The nanobody binder covers a surface of the ribosome-associated translation inhibitor RaiA made up of its N-terminal strand, the loop and helix that follow, and a neighbouring hydrophobic patch. Structures and outcomes alike are computed rather than measured, with each effect reflecting how a structure prediction model rates the interface.

Target sequence: MRTSIKTTRLILTSAISDYIDKKITDIEKFVDKEDQSAAVHVEIEKTTAHHHAGDIFRAEINLHIAGKDFRAEATKEDLYAALDEIKDEIIRELSSHKTKKQTLIKKGGRLIKSRLRGLSQE

Starting binder, the first parent: QVQLQESGGGLVQPGGSLRLSCAASGRTLSGYSVSWFRQAPGKEREFVATAGWSSGRTFYADSVQGRFTVSRDNAKNTVYLQMNSLKPEDTAVYYCAIDRKNSKYPEPGYWGQGTQVTVSS

Predicted starting complex, target first:
């Protein structure tokens, strides 16, 4: 899966990059390995420059898979907590989307399922 | 204690290529992600790319995605930045960096002295 990252007012240390790598690896479990258009963009930011003990960190993730876009954002006093939250939110969105697709397949398309807006292949 | 030395910078025309090297001494790079940064005159230092360690995943800034490739050679204790399709906006001093051991917060790691890259017709 293609990956990119933007950082603002912080250095991407090996601890941070390894943590992001683990979160992306968890997300990749939900991505079809044959989806060549799959891409993820992560943003991390320190939102205050005045107080190291009072620093606020923002993390954002934008995920494109199967023609669909998913986004999560979190702001926390701990960068790793913000990264945990965006990963968990993305996985919740992916799991919910997958369940909806499976439900439509099981019902054989008798409903307007190809038109249930926001489905994964749309 | 670790010392980082960048090399391979220079003057190149738009569309050209350069390969930067970041050689480390005093510590093996095995077990650490190594990042490239750049700073243009009058601008803040910005992230360019990371050669990750765990999964070997690489990360790139959007501005260089598809043009730059980071790689590592652990036997030579060196990380490379291959820069292709260079543009005038890539003109900067390029630094490599690694984190301080056991750093929990996003603080400056160890830095090299930098190598100048100039893209000009």

Mutations always refer to the binder. Each candidate is made from and compared with the parent, the best design so far, and replaces it only where stated.

## Candidate 1

In G56D + K104R + P106R, the original G56 of CDR2 has no stable target contact. In CDR3, the K104 backbone hydrogen-bonds to target Y80, and P106 rests against target I16 and F57.

The candidate scores below the parent. No reliable binding pose emerges, so contacts cannot show which mutation is responsible.

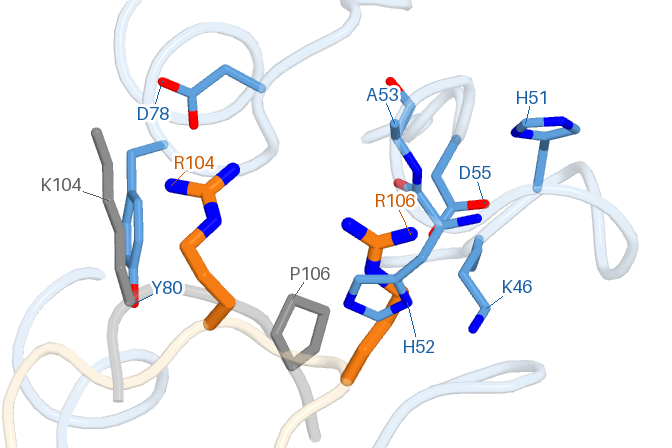
P106R and K104R overlaid on the parent's pose near target D55, D78 and Y80, with old side chains gray, new ones orange and target residues blue. Dashes in these pictures mark polar contacts in a single prediction; a bond that most other predictions lack is treated as absent in the text.

## Candidate 2

R57H + K104P + Y105N replaces a CDR2 arginine that forms salt bridges with target D21 and E28, hydrogen-bonds to T25 and lies against I24. In CDR3, K104 has its backbone bond to target Y80, while Y105 has no consistent partner.

This combination ranks far worse, and its placement is uncertain. Histidine is shorter than arginine and mostly neutral, and proline restricts the backbone, but neither effect is isolated.

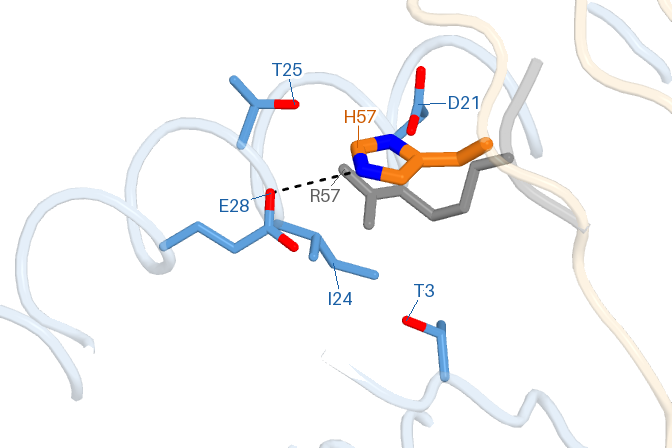
R57H beside target D21, I24, T25 and E28.

## Candidate 3

N102G removes a CDR3 side chain that makes no lasting contact with the target.

The result is about level with the parent. Glycine finds no partner either, suggesting that this side chain contributes little to the interface.

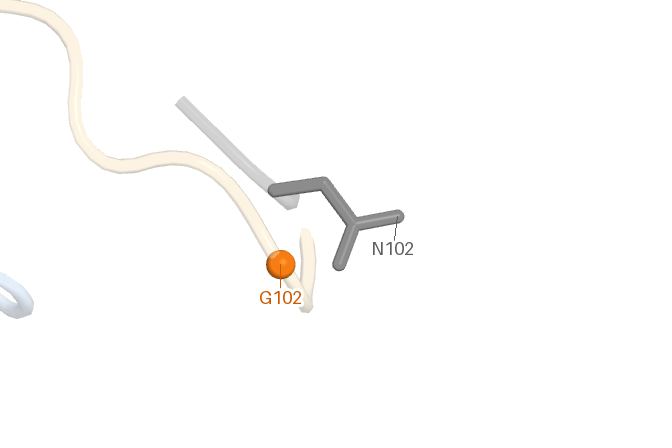
N102G, with no target residue near enough to draw.

## Candidate 4

P106G removes the CDR3 proline ring lying against target I16 and F57.

It outperforms the parent in silico and takes its place. G106 only grazes target T13 and A15, but its neighbours engage: binder K104 gains a salt bridge to target D78 and packing against Y80, and the binder's Y105 backbone hydrogen-bonds to target T13. Glycine's flexibility probably lets the loop settle into a better fit.

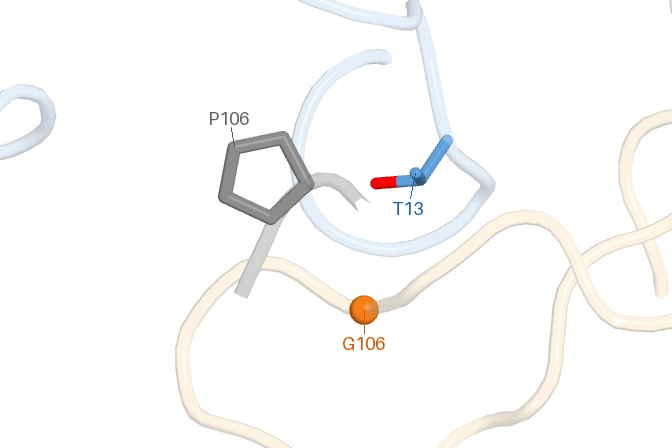
P106G near target T13, with the old binder overlaid on the new pose.

## Candidate 5

L29F + G52I + G106R alters all three CDRs. Neither L29 nor G52 has a stable target contact, and G106 lightly touches target T13 and A15.

The candidate ranks better, and all three mutations carry forward. I52 now sits against S17 and D21 of the target helix, F29 stays uninvolved, and R106 brushes target T13. Losses include the salt bridge from binder K104 to target D78. Filling space beside the helix with isoleucine plausibly explains the gain, though this candidate cannot separate the mutations.

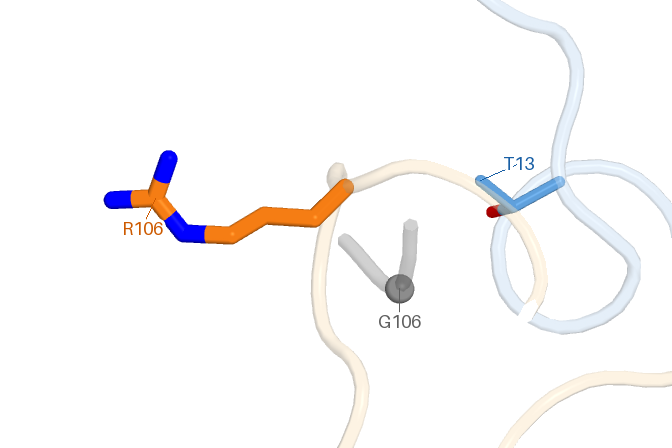
G106R near target T13.

## Candidate 6

S33Y + S35D + F59Q changes two CDR1 serines: S33 hydrogen-bonds to target D18 and, through its backbone, to S14, while S35 skims target L12 and S14. F59 in CDR2 nestles among target T3, I5, S17, I20, D21 and I24.

The design scores far below the parent and yields no dependable pose. Polar glutamine probably suits the largely hydrophobic groove between strand and helix poorly, although added bulk or charge in CDR1 could also contribute.

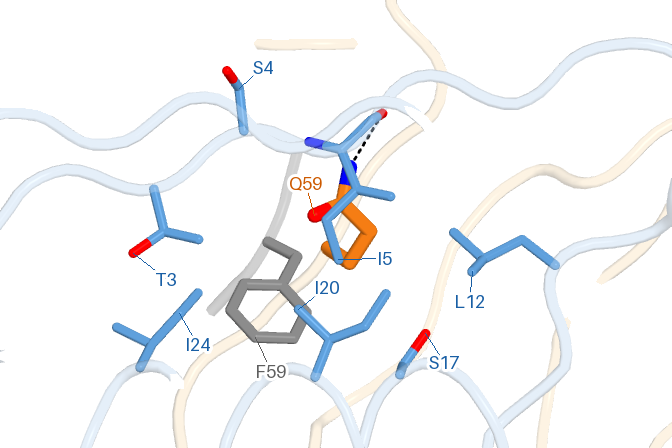
F59Q among target T3, I5, S17, I20 and I24.

## Candidate 7

V34T + T50S + Y105R affects two light contacts, binder V34 with target S14 and binder T50 with target S17, as well as the tyrosine's packing against target I16 and Y80.

In silico, it underperforms. T34 has no persistent contact, S50 still skims target S17, and R105 only brushes target T13. Lost aromatic packing is a likely, but unisolated, cause.

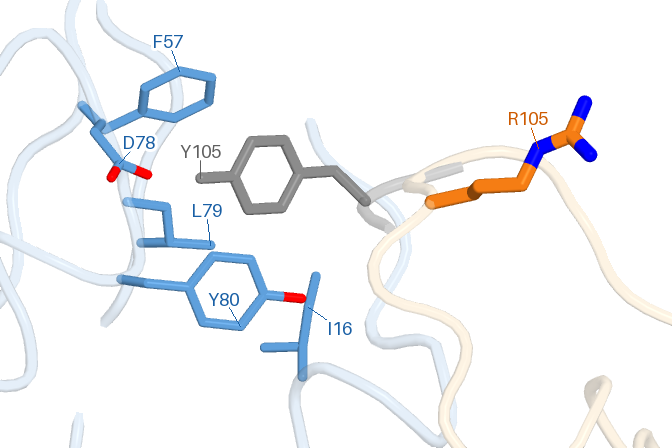
Y105R beside target I16, F57, D78, L79 and Y80.

## Candidate 8

S103V + R106Y + E107M replaces CDR3 residues with only glancing contacts: S103 with target A15, R106 with target T13, and E107 with target I11 and T13.

The candidate ranks worse. All three new side chains remain marginal, with Y106 skirting target L10, I11, T13 and I16. They may add hydrophobic surface without burying it, but the contacts give no clear explanation.

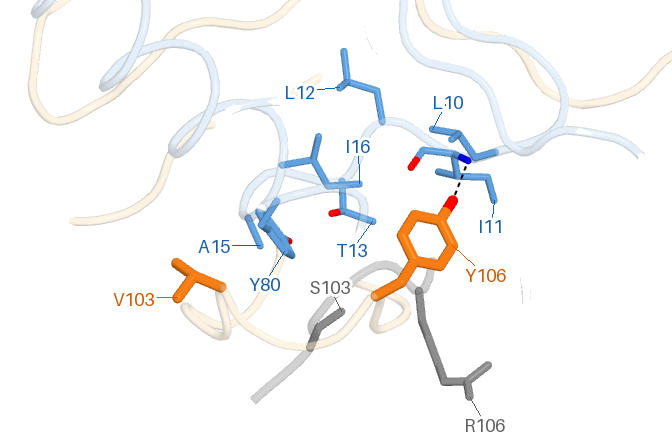
R106Y and S103V near target L10, I11, T13, A15 and I16.

## Candidate 9

S33W enlarges the CDR1 serine that hydrogen-bonds to target S14 and D18.

This single mutation scores far below the parent. Tryptophan presses against the same residues without those bonds, and binder D99 loses its contacts with target T13 and A15, though it gains a bond to S14. The site appears to need a small polar residue, with a large ring disturbing the fit at the start of the helix.

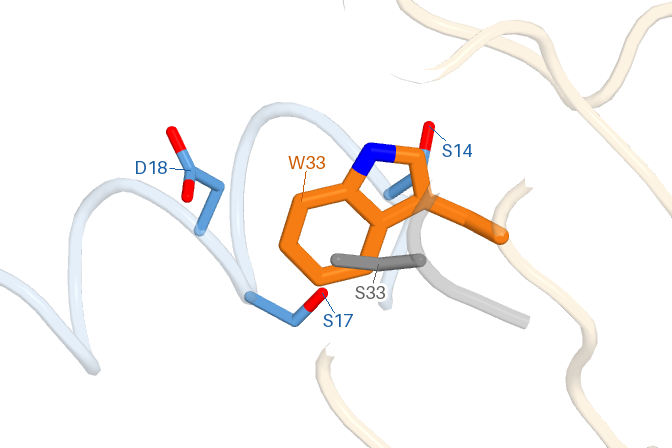
S33W beside target S14, S17 and D18.

## Candidate 10

R106G returns glycine to a position where arginine only grazes target T13.

The candidate scores above the parent and succeeds it. G106 itself scarcely reaches target T13 and A15, but the salt bridge from binder K104 to target D78 returns, as does the backbone bond from binder Y105 to target T13. Glycine again seems to help by letting its neighbours seat. Candidate 5 therefore probably gained from L29F + G52I despite its arginine.

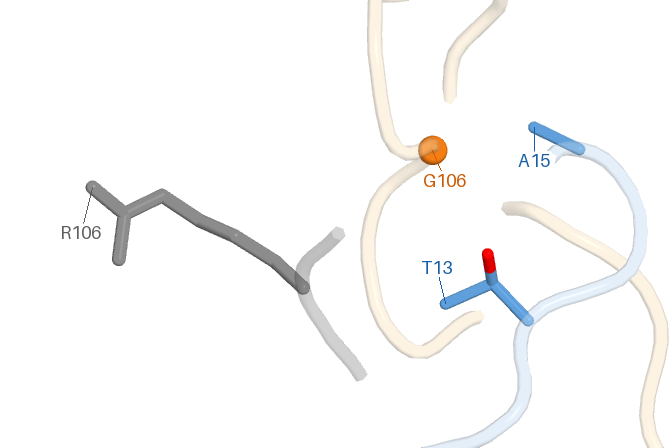
R106G near target T13 and A15, with the old binder overlaid on the new pose.

## Candidate 11

K104F replaces the lysine that pairs with target D78 and meets target Y80 through packing and a backbone hydrogen bond.

The ranking is essentially unchanged. Phenylalanine keeps both Y80 interactions but loses the salt bridge, suggesting that the charge pair is dispensable or that the ring compensates for it.

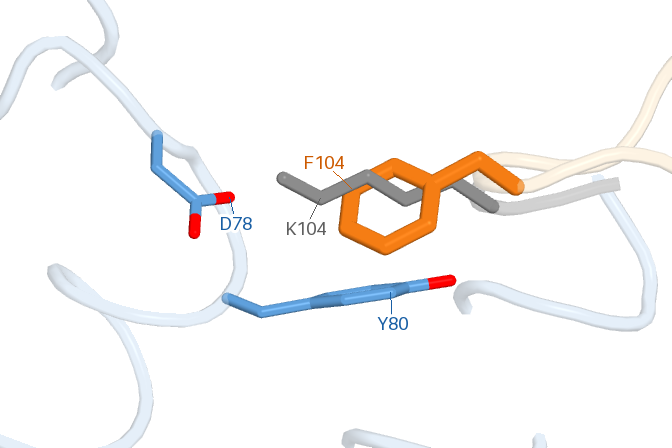
K104F beside target D78 and Y80.

## Candidate 12

S55R changes a CDR2 serine that hydrogen-bonds to target D21.

It underperforms the parent in silico, even though R55 forms a salt bridge with target D21 and both packs against and hydrogen-bonds to T25. These contacts do not explain the decline. One possibility is the cost of placing another long, positive side chain near binder R57.

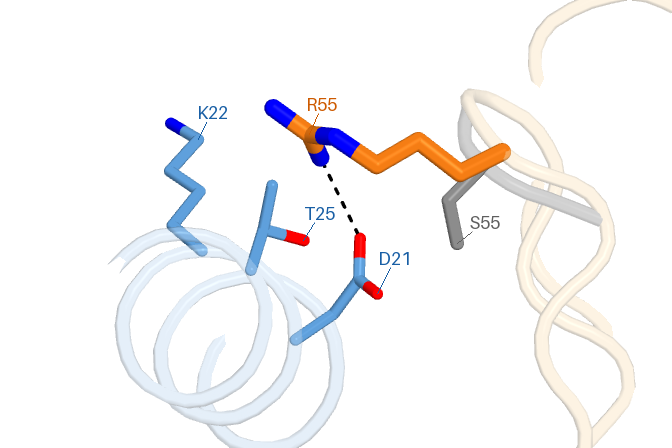
S55R beside target D21, K22 and T25.

## Candidate 13

R57K exchanges the arginine that bridges to target D21 and E28, lies against I24 and hydrogen-bonds to T25.

Candidate and parent score about the same. Lysine reproduces all these interactions, so a long, positively charged side chain appears sufficient for this acidic stretch of helix.

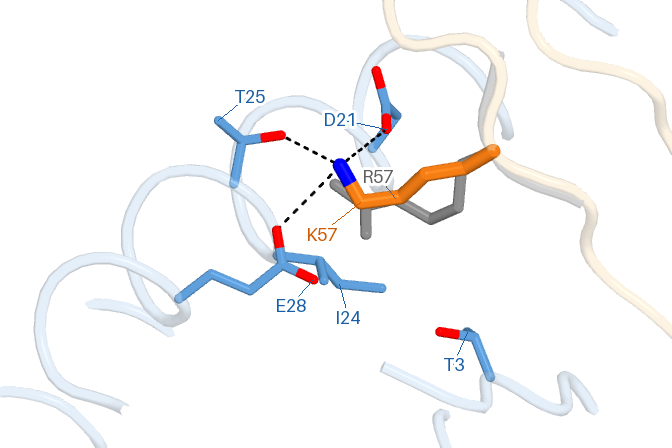
R57K beside target D21, I24, T25 and E28.

## Candidate 14

T50S removes a methyl group from a CDR2 residue at the fringe of target L12 and S17.

The design ranks roughly even with the parent, and serine retains both faint contacts. This points to V34T or Y105R as the likelier liability in candidate 7, although the parent there differs.

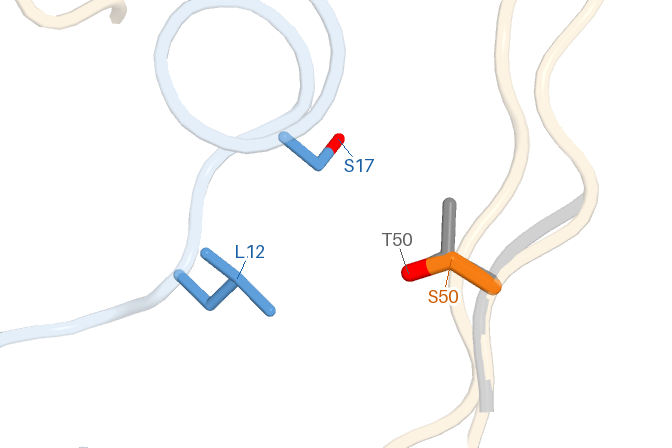
T50S near target L12 and S17.

## Candidate 15

Y105W replaces a tyrosine that now sits against target I16, F57, L79 and Y80. It also hydrogen-bonds to target D78 and the L79 backbone, while its own backbone bonds to target T13.

The candidate ranks worse. Tryptophan covers the same patch but makes none of these hydrogen bonds. The site seems to favor tyrosine's pairing of a ring with a hydroxyl over a larger aromatic surface.

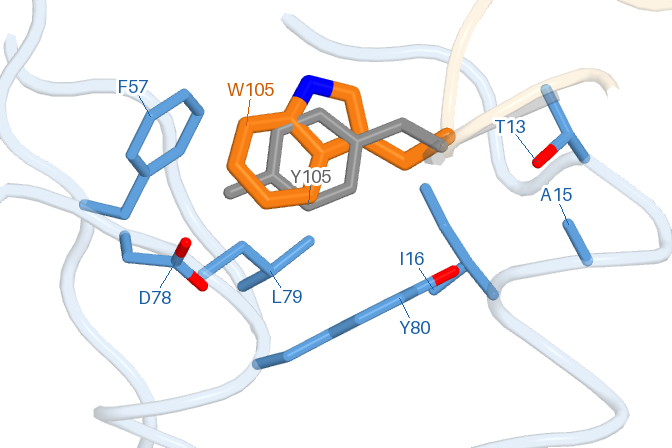
Y105W among target I16, F57, D78, L79 and Y80.

## Candidate 16

S55V + D99S + Y105V changes that same tyrosine, the serine bonded to target D21, and D99 in CDR3. The aspartate lies against target T13 and S14 and hydrogen-bonds to the backbone of S14 and A15.

The design underperforms by a wide margin in silico, and its pose shifts. V55 merely brushes target D18, S99 moves against target I11, and V105 hardly reaches target L10 and I16. Aspartate suits the exposed backbone amides at a helix's start, so losing it along with the tyrosine ring may unseat CDR3, though individual effects are unresolved.

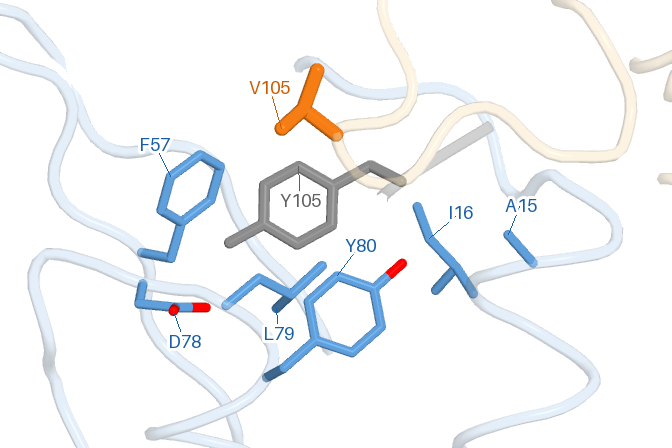
Y105V near target I16, F57, D78, L79 and Y80.

## Candidate 17

R57H + F59D + D99E alters the arginine paired with target D21 and E28, the phenylalanine between the target's strand and helix, and the aspartate bonded to target S14 and A15.

It ranks far worse and adopts a shifted pose. H57 meets target T3 and I5 and hydrogen-bonds to D21, without salt bridges. D59 bonds to target T7 instead of filling the groove, and E99 bonds to target S14 but no longer A15. Lost hydrophobic packing and charge pairing probably both contribute, but no single mutation can be blamed.

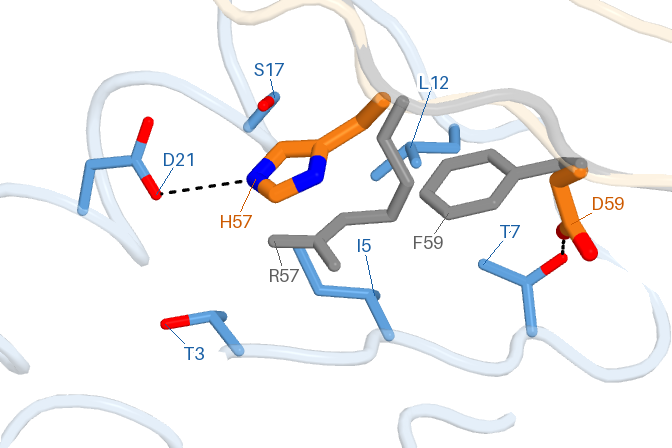
F59D and R57H near target T3, I5, T7 and D21, with the old binder overlaid on the new pose.

## The final design and the target's preferences

The best design is candidate 10, which carries L29F + G52I + P106G. It ranks far better than the starting binder, and its interface is predicted with confidence.

Final sequence: QVQLQESGGGLVQPGGSLRLSCAASGRTFSGYSVSWFRQAPGKEREFVATAIWSSGRTFYADSVQGRFTVSRDNAKNTVYLQMNSLKPEDTAVYYCAIDRKNSKYGEPGYWGQGTQVTVSS

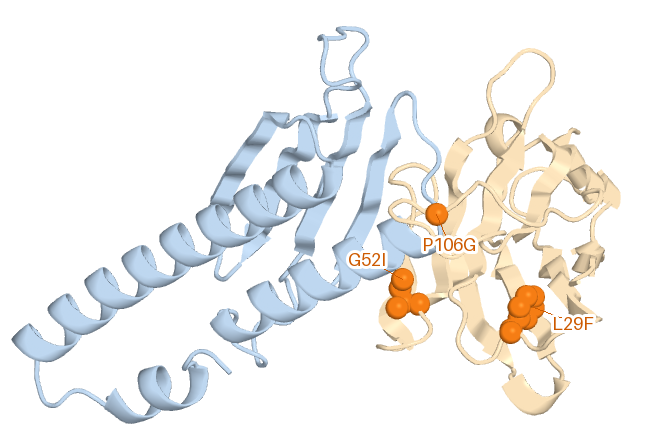
The final complex, with the target pale blue, the binder pale orange and side chains that differ from the start as orange spheres.

Along the target's strand and helix, the predictions favor a hydrophobic ring at binder position 59 and a long cation, arginine or lysine, at 57. Serine is preferred over arginine at 55 and strongly over tryptophan at 33. I52 adds packing against the helix, although its benefit is not separated from that of F29. The binder framework supplies contacts that remain untested: F37 and F47 cover target I11 and L12, while binder Y60 and D62 hydrogen-bond along the target's first strand.

In CDR3, the predictions favor D99 at the start of the target helix, Y105 with both ring and hydroxyl engaged around target I16, F57 and D78, and a flexible glycine at 106. Binder positions 50, 102 and 104 tolerate serine, glycine and phenylalanine, respectively. The changes to avoid, on these predictions, are bulk at 33 or 55, proline or arginine at 106, replacement of Y105, and combinations that make position 59 polar or strip the charge from 57 or 99.